# Fitting an antibody to a helical face of Csa5

An acidic surface interrupted by hydrophobic side chains poses a chemical problem: a binder has to cover the nonpolar patches without leaving the nearby carboxylates stripped of water and short of partners. The site here is such a surface, on helices of the type I-A CRISPR-associated protein Csa5 from the TACK group. All structures and effects on binding described below are computed by a structure prediction model, not measured at the bench.

Target sequence: MTSREILEEVKKVAKFLGFFTEARIYGPIDKLAKPFTYNDVVSALNDALRQAKVLVETSHEENISGRTLRVIEASRGRKLKAPYIPGSEDLERFLELCSEDLKYAREAALLSFTYAYSYRITPTKEEGGEL

Starting antibody Fv: VH: EVQLQQSGPELVKPGASVKISCKTSGYNFTNHWMYWVKQSLGKSLEWIGGNDIASGEITYKQFFKGKATLTVDKSSSTAYMELRSLTSEDSAVYYCARPGVLNPYGIKFWGQGTSVTVSS VL: DIVMTQSQKFMSTSVGDRVSVTCKSSQNLNNYLAWYQQKPGQSPKALIYSATSRHSGVPDHFTGSGSGTDFTLTISNVQSADLAEYFCQQTLQLPLTFGGGTKLEIK

This is the structural model for those sequences.
Amino acid sequence: MTSREILEEVKKVAKFLGFFTEARIYGPIDKLAKPFTYNDVVSALNDALRQAKVLVETSHEENISGRTLRVIEASRGRKLKAPYIPGSEDLERFLELCSEDLKYAREAALLSFTYAYSYRITPTKEEGGEL
Amino acid sequence: EVQLQQSGPELVKPGASVKISCKTSGYNFTNHWMYWVKQSLGKSLEWIGGNDIASGEITYKQFFKGKATLTVDKSSSTAYMELRSLTSEDSAVYYCARPGVLNPYGIKFWGQGTSVTVSS
Amino acid sequence: DIVMTQSQKFMSTSVGDRVSVTCKSSQNLNNYLAWYQQKPGQSPKALIYSATSRHSGVPDHFTGSGSGTDFTLTISNVQSADLAEYFCQQTLQLPLTFGGGTKLEIK
């Protein structure tokens, strides 16, 4: 894979993990917050995937500022956009990269904090975004 | 690129032992299980056992306990299977195989196979 | 042990045809099922994981379908390069168990 292709795989996983930071669901992220092994990465992603699939299955649609969004209810009644879930091929490629070098998992975990905001529900400019 | 390179064909007498090697490259050897699979002529594939290289845990299918011994050399990224007390029923092609990551019970990479022929 | 059954040992077809290889499990696998291709004189090659997902580099004329106990590998627009034996395998639990194989012959 090229350096650009590698970066794109890391970003997809970072966006996925960012949901858990924004939702304050720390189980998957805790495994990556301290020194970790390859098996910790596999375990964290499997746990995140399991939880995200349940959240999507129990989510609902809402019309927000003229757009239909799939919404989940986070802790304390907060509403967030549904988690982005990478495809199985994307996750498999990322995990093969991490098997060769754990730096990619460290980068994804670190970058996940910058993607957390993407799950906040905001109106678009075209809809007079008062929120 | 993941590669599993097995040792060459073996022609052996009944009662002998054989040790098959599987040299790996293109990934971190200790991050994955290594499985071994038997394919007899005209028969299906049979899982022999697996080695969790990180933990050192080894699991055998019951039939192969006492027949097969799985070992590794981490410094050379090489897995081994020794078959003992060979009989004509042990004549087969033997594969080393590495699972995928998301489901470790599915095989993603196969060695080229090692033919073992036991002749009287 | 989970028993995997491929009821047809041989199948004969022509280039351009569509053929389906079936596989039955003695237990509910949900989607924990893999398919392998073994061309003459070669080792097996992974085709399908999770019953329906193609491994990287597998042509899209291979399609996996089914869940539970009944699974199908469909080869559309069969090509001469598809001459092989096809095996299913349950990926649910140890011990790993395989179907008996189906040899696809091209007329």

Binder residues carry H: for the heavy chain or L: for the light chain, and unprefixed residues belong to the target. Numbering is sequential along each chain, not by an antibody scheme. Each variant is made from the best design so far, called the parent sequence, and compared with it.

At the start, H:N31 and H:H32 in CDR-H1 rest against Y38 and hydrogen-bond to S99. In CDR-H3, H:V101 and H:L102 meet L95, while H:R98 and H:K108 pair with target glutamates. The framework residue L:Y49 lies against S88.

## Polar contacts of the heavy chain

Introducing H:N31→Q and H:K108→Q greatly decreases predicted affinity. In the parent sequence, H:N31 touches Y38 and hydrogen-bonds to both the side chain and backbone of S99, while H:K108 forms salt bridges with E92 and E96. Glutamine lengthens the first side chain and neutralizes the second. The variant cannot be placed reliably on the target, and either change could be responsible.

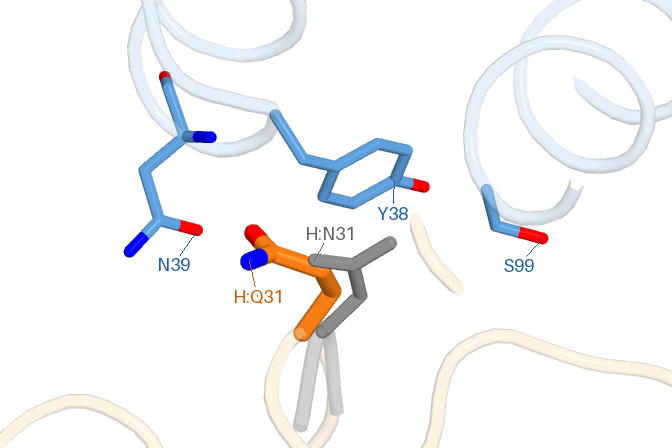
H:N31→Q beside Y38, N39 and S99, with the old side chain gray, the new one orange and target residues blue. Throughout, dashed lines are the polar contacts of just the one model drawn; the text follows the consensus of the predictions, so the two can differ.

For the H:R98→G variant, modelled affinity declines. The arginine forms a salt bridge with E96, and with glycine no dependable complex emerges. Losing that charge pair is the likely cause, although glycine may also loosen the base of the loop.

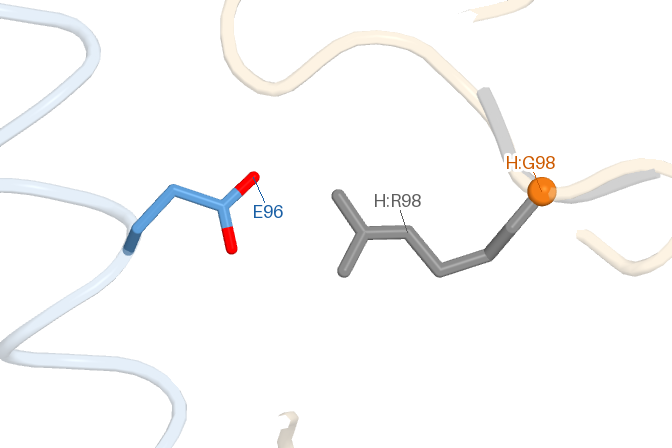
H:R98→G near E96, overlaid on the parent's pose.

## CDR-H3 and the neighbouring light-chain framework

Together, H:V101→A and L:Y49→K improve predicted affinity, and both enter the parent sequence. The valine lies against V42 and L95. The smaller alanine gives up V42, touches L95 and E96, and keeps the backbone hydrogen bond to E92. Meanwhile L:K49 preserves the contact with S88 and adds salt bridges to E89 and E92. A positive charge beside two carboxylates is an appealing explanation, but this variant does not separate the two changes.

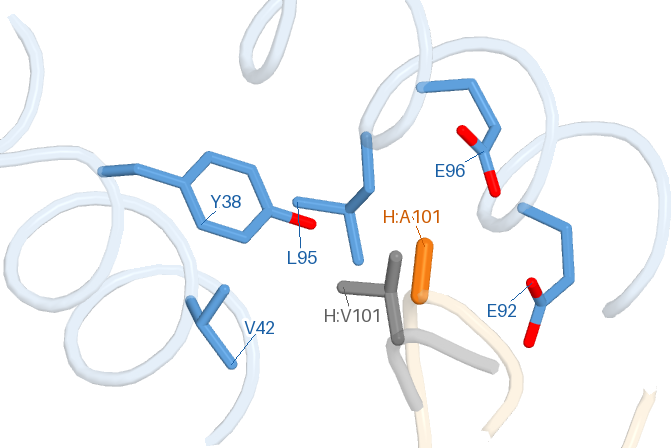
H:V101→A among Y38, V42, E92, L95 and E96.

The change H:F109→P sharply weakens computed binding. The phenylalanine only grazes E96, so lost contact hardly explains why the variant has no well-defined position on the target. Proline restricts the backbone and removes its amide hydrogen, which may distort CDR-H3.

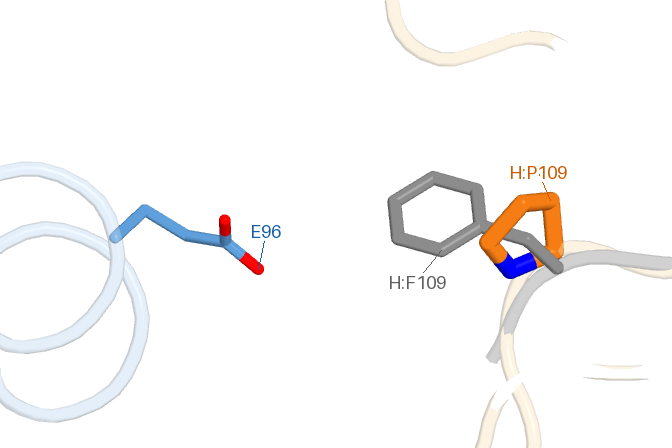
H:F109→P near E96, overlaid on the parent's pose.

Against the parent sequence, the H:L102→V variant is predicted to bind far more weakly. The leucine nestles against L91, E92 and L95, and its backbone hydrogen-bonds to E92. With valine, the model finds no trustworthy arrangement. Valine is also hydrophobic, but it is shorter and branches next to the backbone, which suggests that reach and shape matter here.

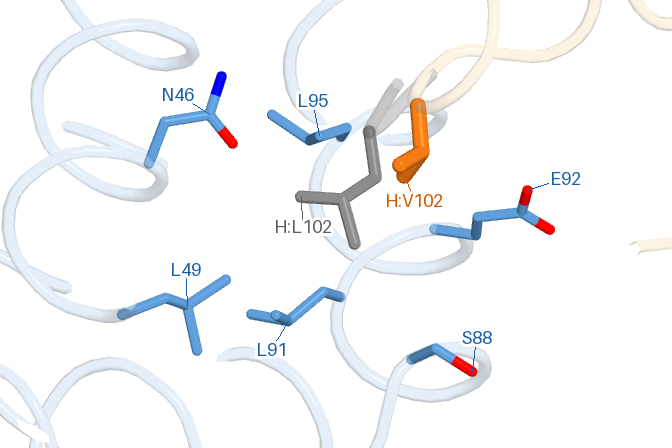
H:L102→V among N46, L49, S88, L91, E92 and L95.

Introducing H:L102→Q with H:K108→S greatly lowers expected affinity. Glutamine brings a polar amide to where leucine meets L91 and L95. Serine removes a positive charge, although H:K108 only brushes E92 in this parent. The docking becomes uncertain, and while the lost leucine is a plausible cause, both changes may contribute.

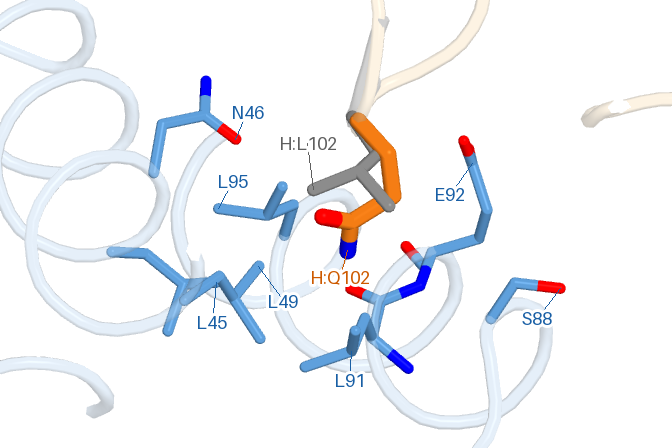
H:L102→Q near L91, E92 and L95, overlaid on the parent's pose.

For the variant with H:H32→I and H:L102→N, predicted affinity falls steeply. The histidine touches Y38 and makes a hydrogen bond to S99 that an isoleucine side chain cannot supply. Asparagine roughly resembles leucine in shape but is a polar partner for L91 and L95. With two contact regions altered and no reliable complex to inspect, the loss cannot be assigned to either.

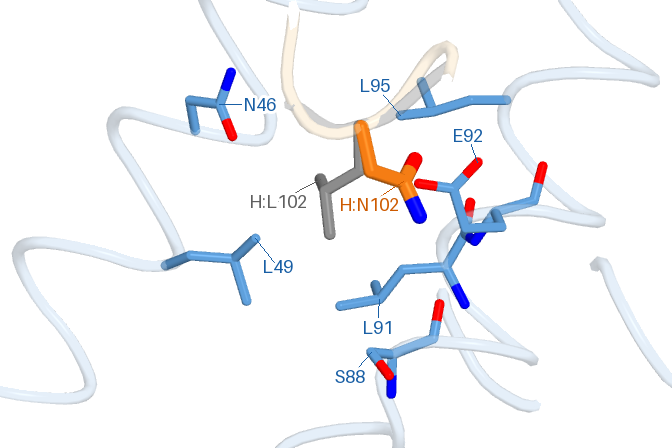
H:L102→N near L91, E92 and L95, overlaid on the parent's pose.

With H:L102→T alone, computed affinity worsens greatly, and the binder's placement is again unresolved. Threonine has the short, branched shape of valine and carries a hydroxyl. All four replacements at this position fit the inference that the patch at L91 and L95 needs a nonpolar side chain with leucine's reach.

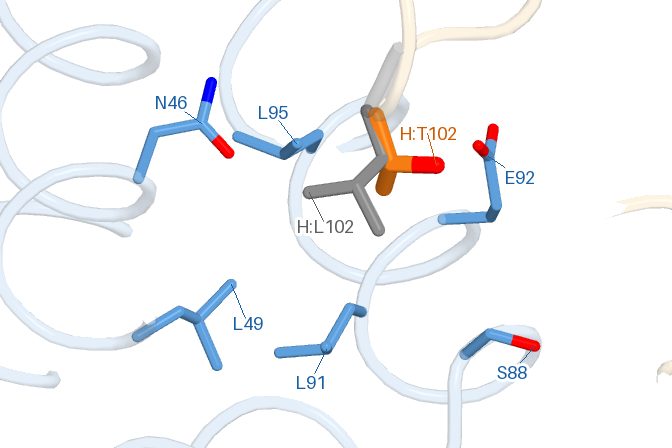
H:L102→T near L91, E92 and L95, overlaid on the parent's pose.

## CDR-H1 and the surface around Y38 and S99

The change H:T30→N strengthens predicted binding and is carried forward. Neither threonine nor asparagine makes a consistent contact with the target, so the contacts do not explain the gain. An indirect effect on the loop bearing H:N31 and H:H32 is possible.

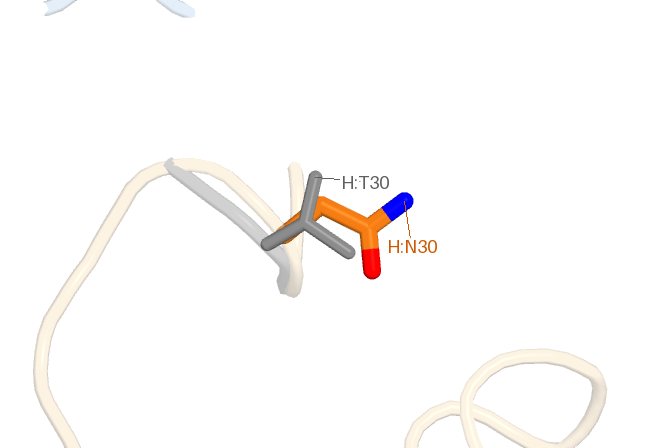
H:T30→N, with no target residue close enough to be drawn.

Compared with this new parent sequence, the variant with H:N31→T and H:N103→D is expected to bind much more weakly. Threonine may be unable to reproduce the hydrogen bonds from H:N31 to S99. H:N103 makes only glancing contact with E92, but aspartate there would put like charges close together. Both explanations remain tentative, since the variant yields no convincing complex.

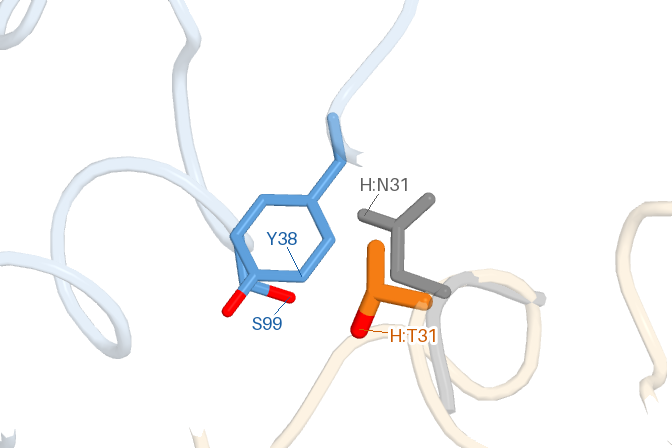
H:N31→T near Y38 and S99, overlaid on the parent's pose.

Introducing H:N28→H, H:N31→Y and L:S53→T decreases modelled affinity. H:N28 hydrogen-bonds with S99 and E100, and histidine still bonds with both in a rearranged way while leaning on E100. H:Y31 lies against Y38, S99 and the target's own L102, but lacks asparagine's hydrogen bonds to S99. L:T53 skims S88, as serine does, and also E89.

Elsewhere, H:L102 trades its packing against E92 for S88, and H:K108 gains salt bridges to E92 and E96. Added contacts therefore need not mean a better design. The lost bonds to S99 may outweigh them, though no change is isolated here.

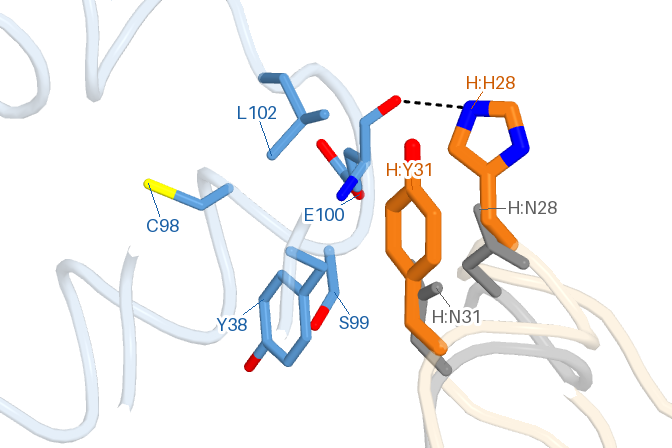
H:N31→Y and H:N28→H beside target residues Y38, C98, S99, E100 and L102.

## The light chain beside S88 and E89

With L:S53→D, predicted affinity improves, and the change joins the parent sequence. Where serine scarcely reaches S88, aspartate forms a hydrogen bond to it, and H:K108 also gains a salt bridge to E92. A carboxylate is a good hydrogen-bond acceptor, so a well-placed local partner may justify a negative charge even near an acidic surface.

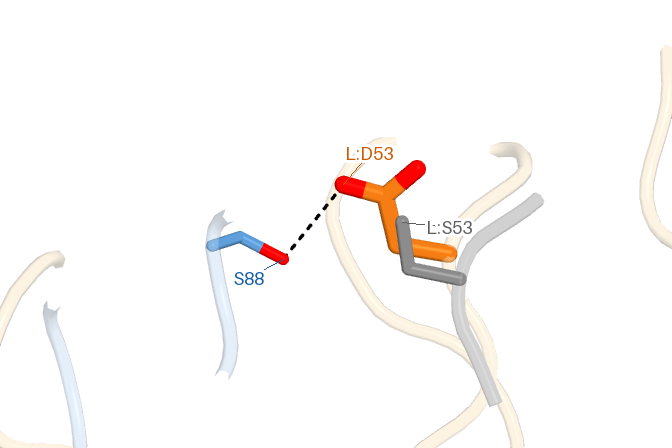
L:S53→D beside S88.

The reversion L:K49→Y strongly weakens computed binding. It removes the salt bridges to E89 and E92, and the binder no longer settles into a clear position. This single change supports a real contribution from the lysine, probably through its charge. The starting design does dock with tyrosine here, so the size of the penalty may depend on the changes made since.

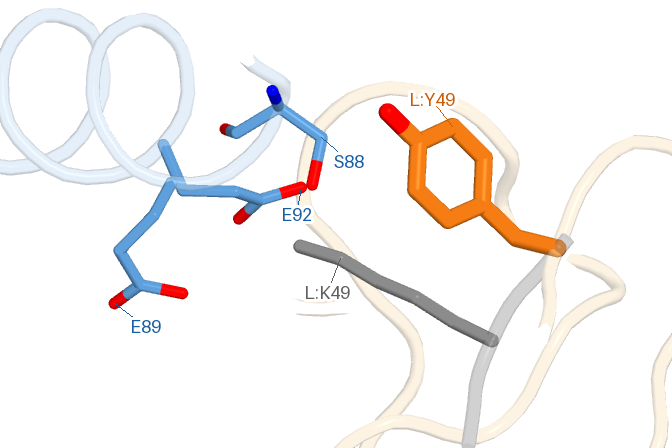
L:K49→Y beside S88, E89 and E92.

## Positions around the rim

Against the parent sequence, the variant with H:E57→K, H:G100→A and L:Y32→D is predicted to bind more tightly, and all three changes are kept. Positions H:57 and L:32 have no persistent target contact before or after, and H:A100 only grazes E92, as glycine does. Elsewhere, H:K108 now packs against E92 and adds a salt bridge to E96, while L:K49 settles against S88. Alanine might stiffen CDR-H3, but direct contacts do not explain the gain, and no single change can claim it.

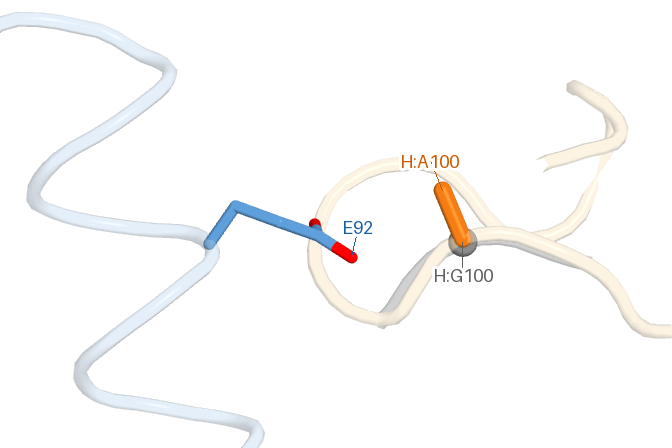
H:G100→A beside E92.

Introducing H:N31→L, H:F109→K and L:H55→P greatly reduces expected affinity. Leucine cannot make the side-chain hydrogen bonds that H:N31 offers S99. H:F109 and L:H55 have only marginal contact with E96 and E89, respectively, so lysine and proline may act by disturbing the antibody's own structure. The modelled complex is too uncertain to distinguish these causes.

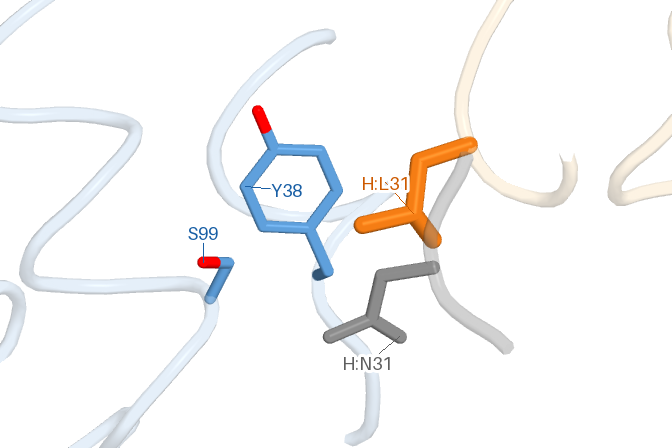
H:N31→L beside Y38 and S99.

## The interface as a whole

The best design carries H:T30→N, H:E57→K, H:G100→A, H:V101→A, L:Y32→D, L:Y49→K and L:S53→D. It is predicted to bind far better than the starting antibody, and its interface is modelled with confidence.

Final sequence: VH: EVQLQQSGPELVKPGASVKISCKTSGYNFNNHWMYWVKQSLGKSLEWIGGNDIASGKITYKQFFKGKATLTVDKSSSTAYMELRSLTSEDSAVYYCARPAALNPYGIKFWGQGTSVTVSS VL: DIVMTQSQKFMSTSVGDRVSVTCKSSQNLNNDLAWYQQKPGQSPKALIKSATDRHSGVPDHFTGSGSGTDFTLTISNVQSADLAEYFCQQTLQLPLTFGGGTKLEIK

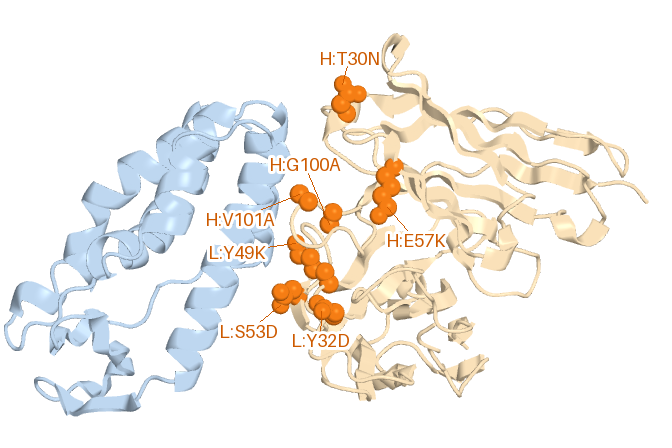
The final complex, with the target pale blue, the binder pale orange and side chains that differ from the start as orange spheres.

The predictions favor a small hydrophobic centre surrounded by specific polar partners. At the centre, leucine at H:102 covers L91 and L95, with alanine accommodated at H:101 and both backbones bonding to E92. Around it, the positive side chains of H:R98, H:K108 and L:K49 meet the acidic row of E96, E92 and E89. Hydrogen bonds secure the two ends: H:N28, H:N31 and H:H32 gather at S99, the latter two also resting on Y38, and L:D53 reaches S88.

The predictions argue against shorter or polar side chains at H:102, loss of the positive residues at H:98 or L:49, and proline at H:109. They also favor keeping asparagine at H:31, although every replacement there comes with other changes.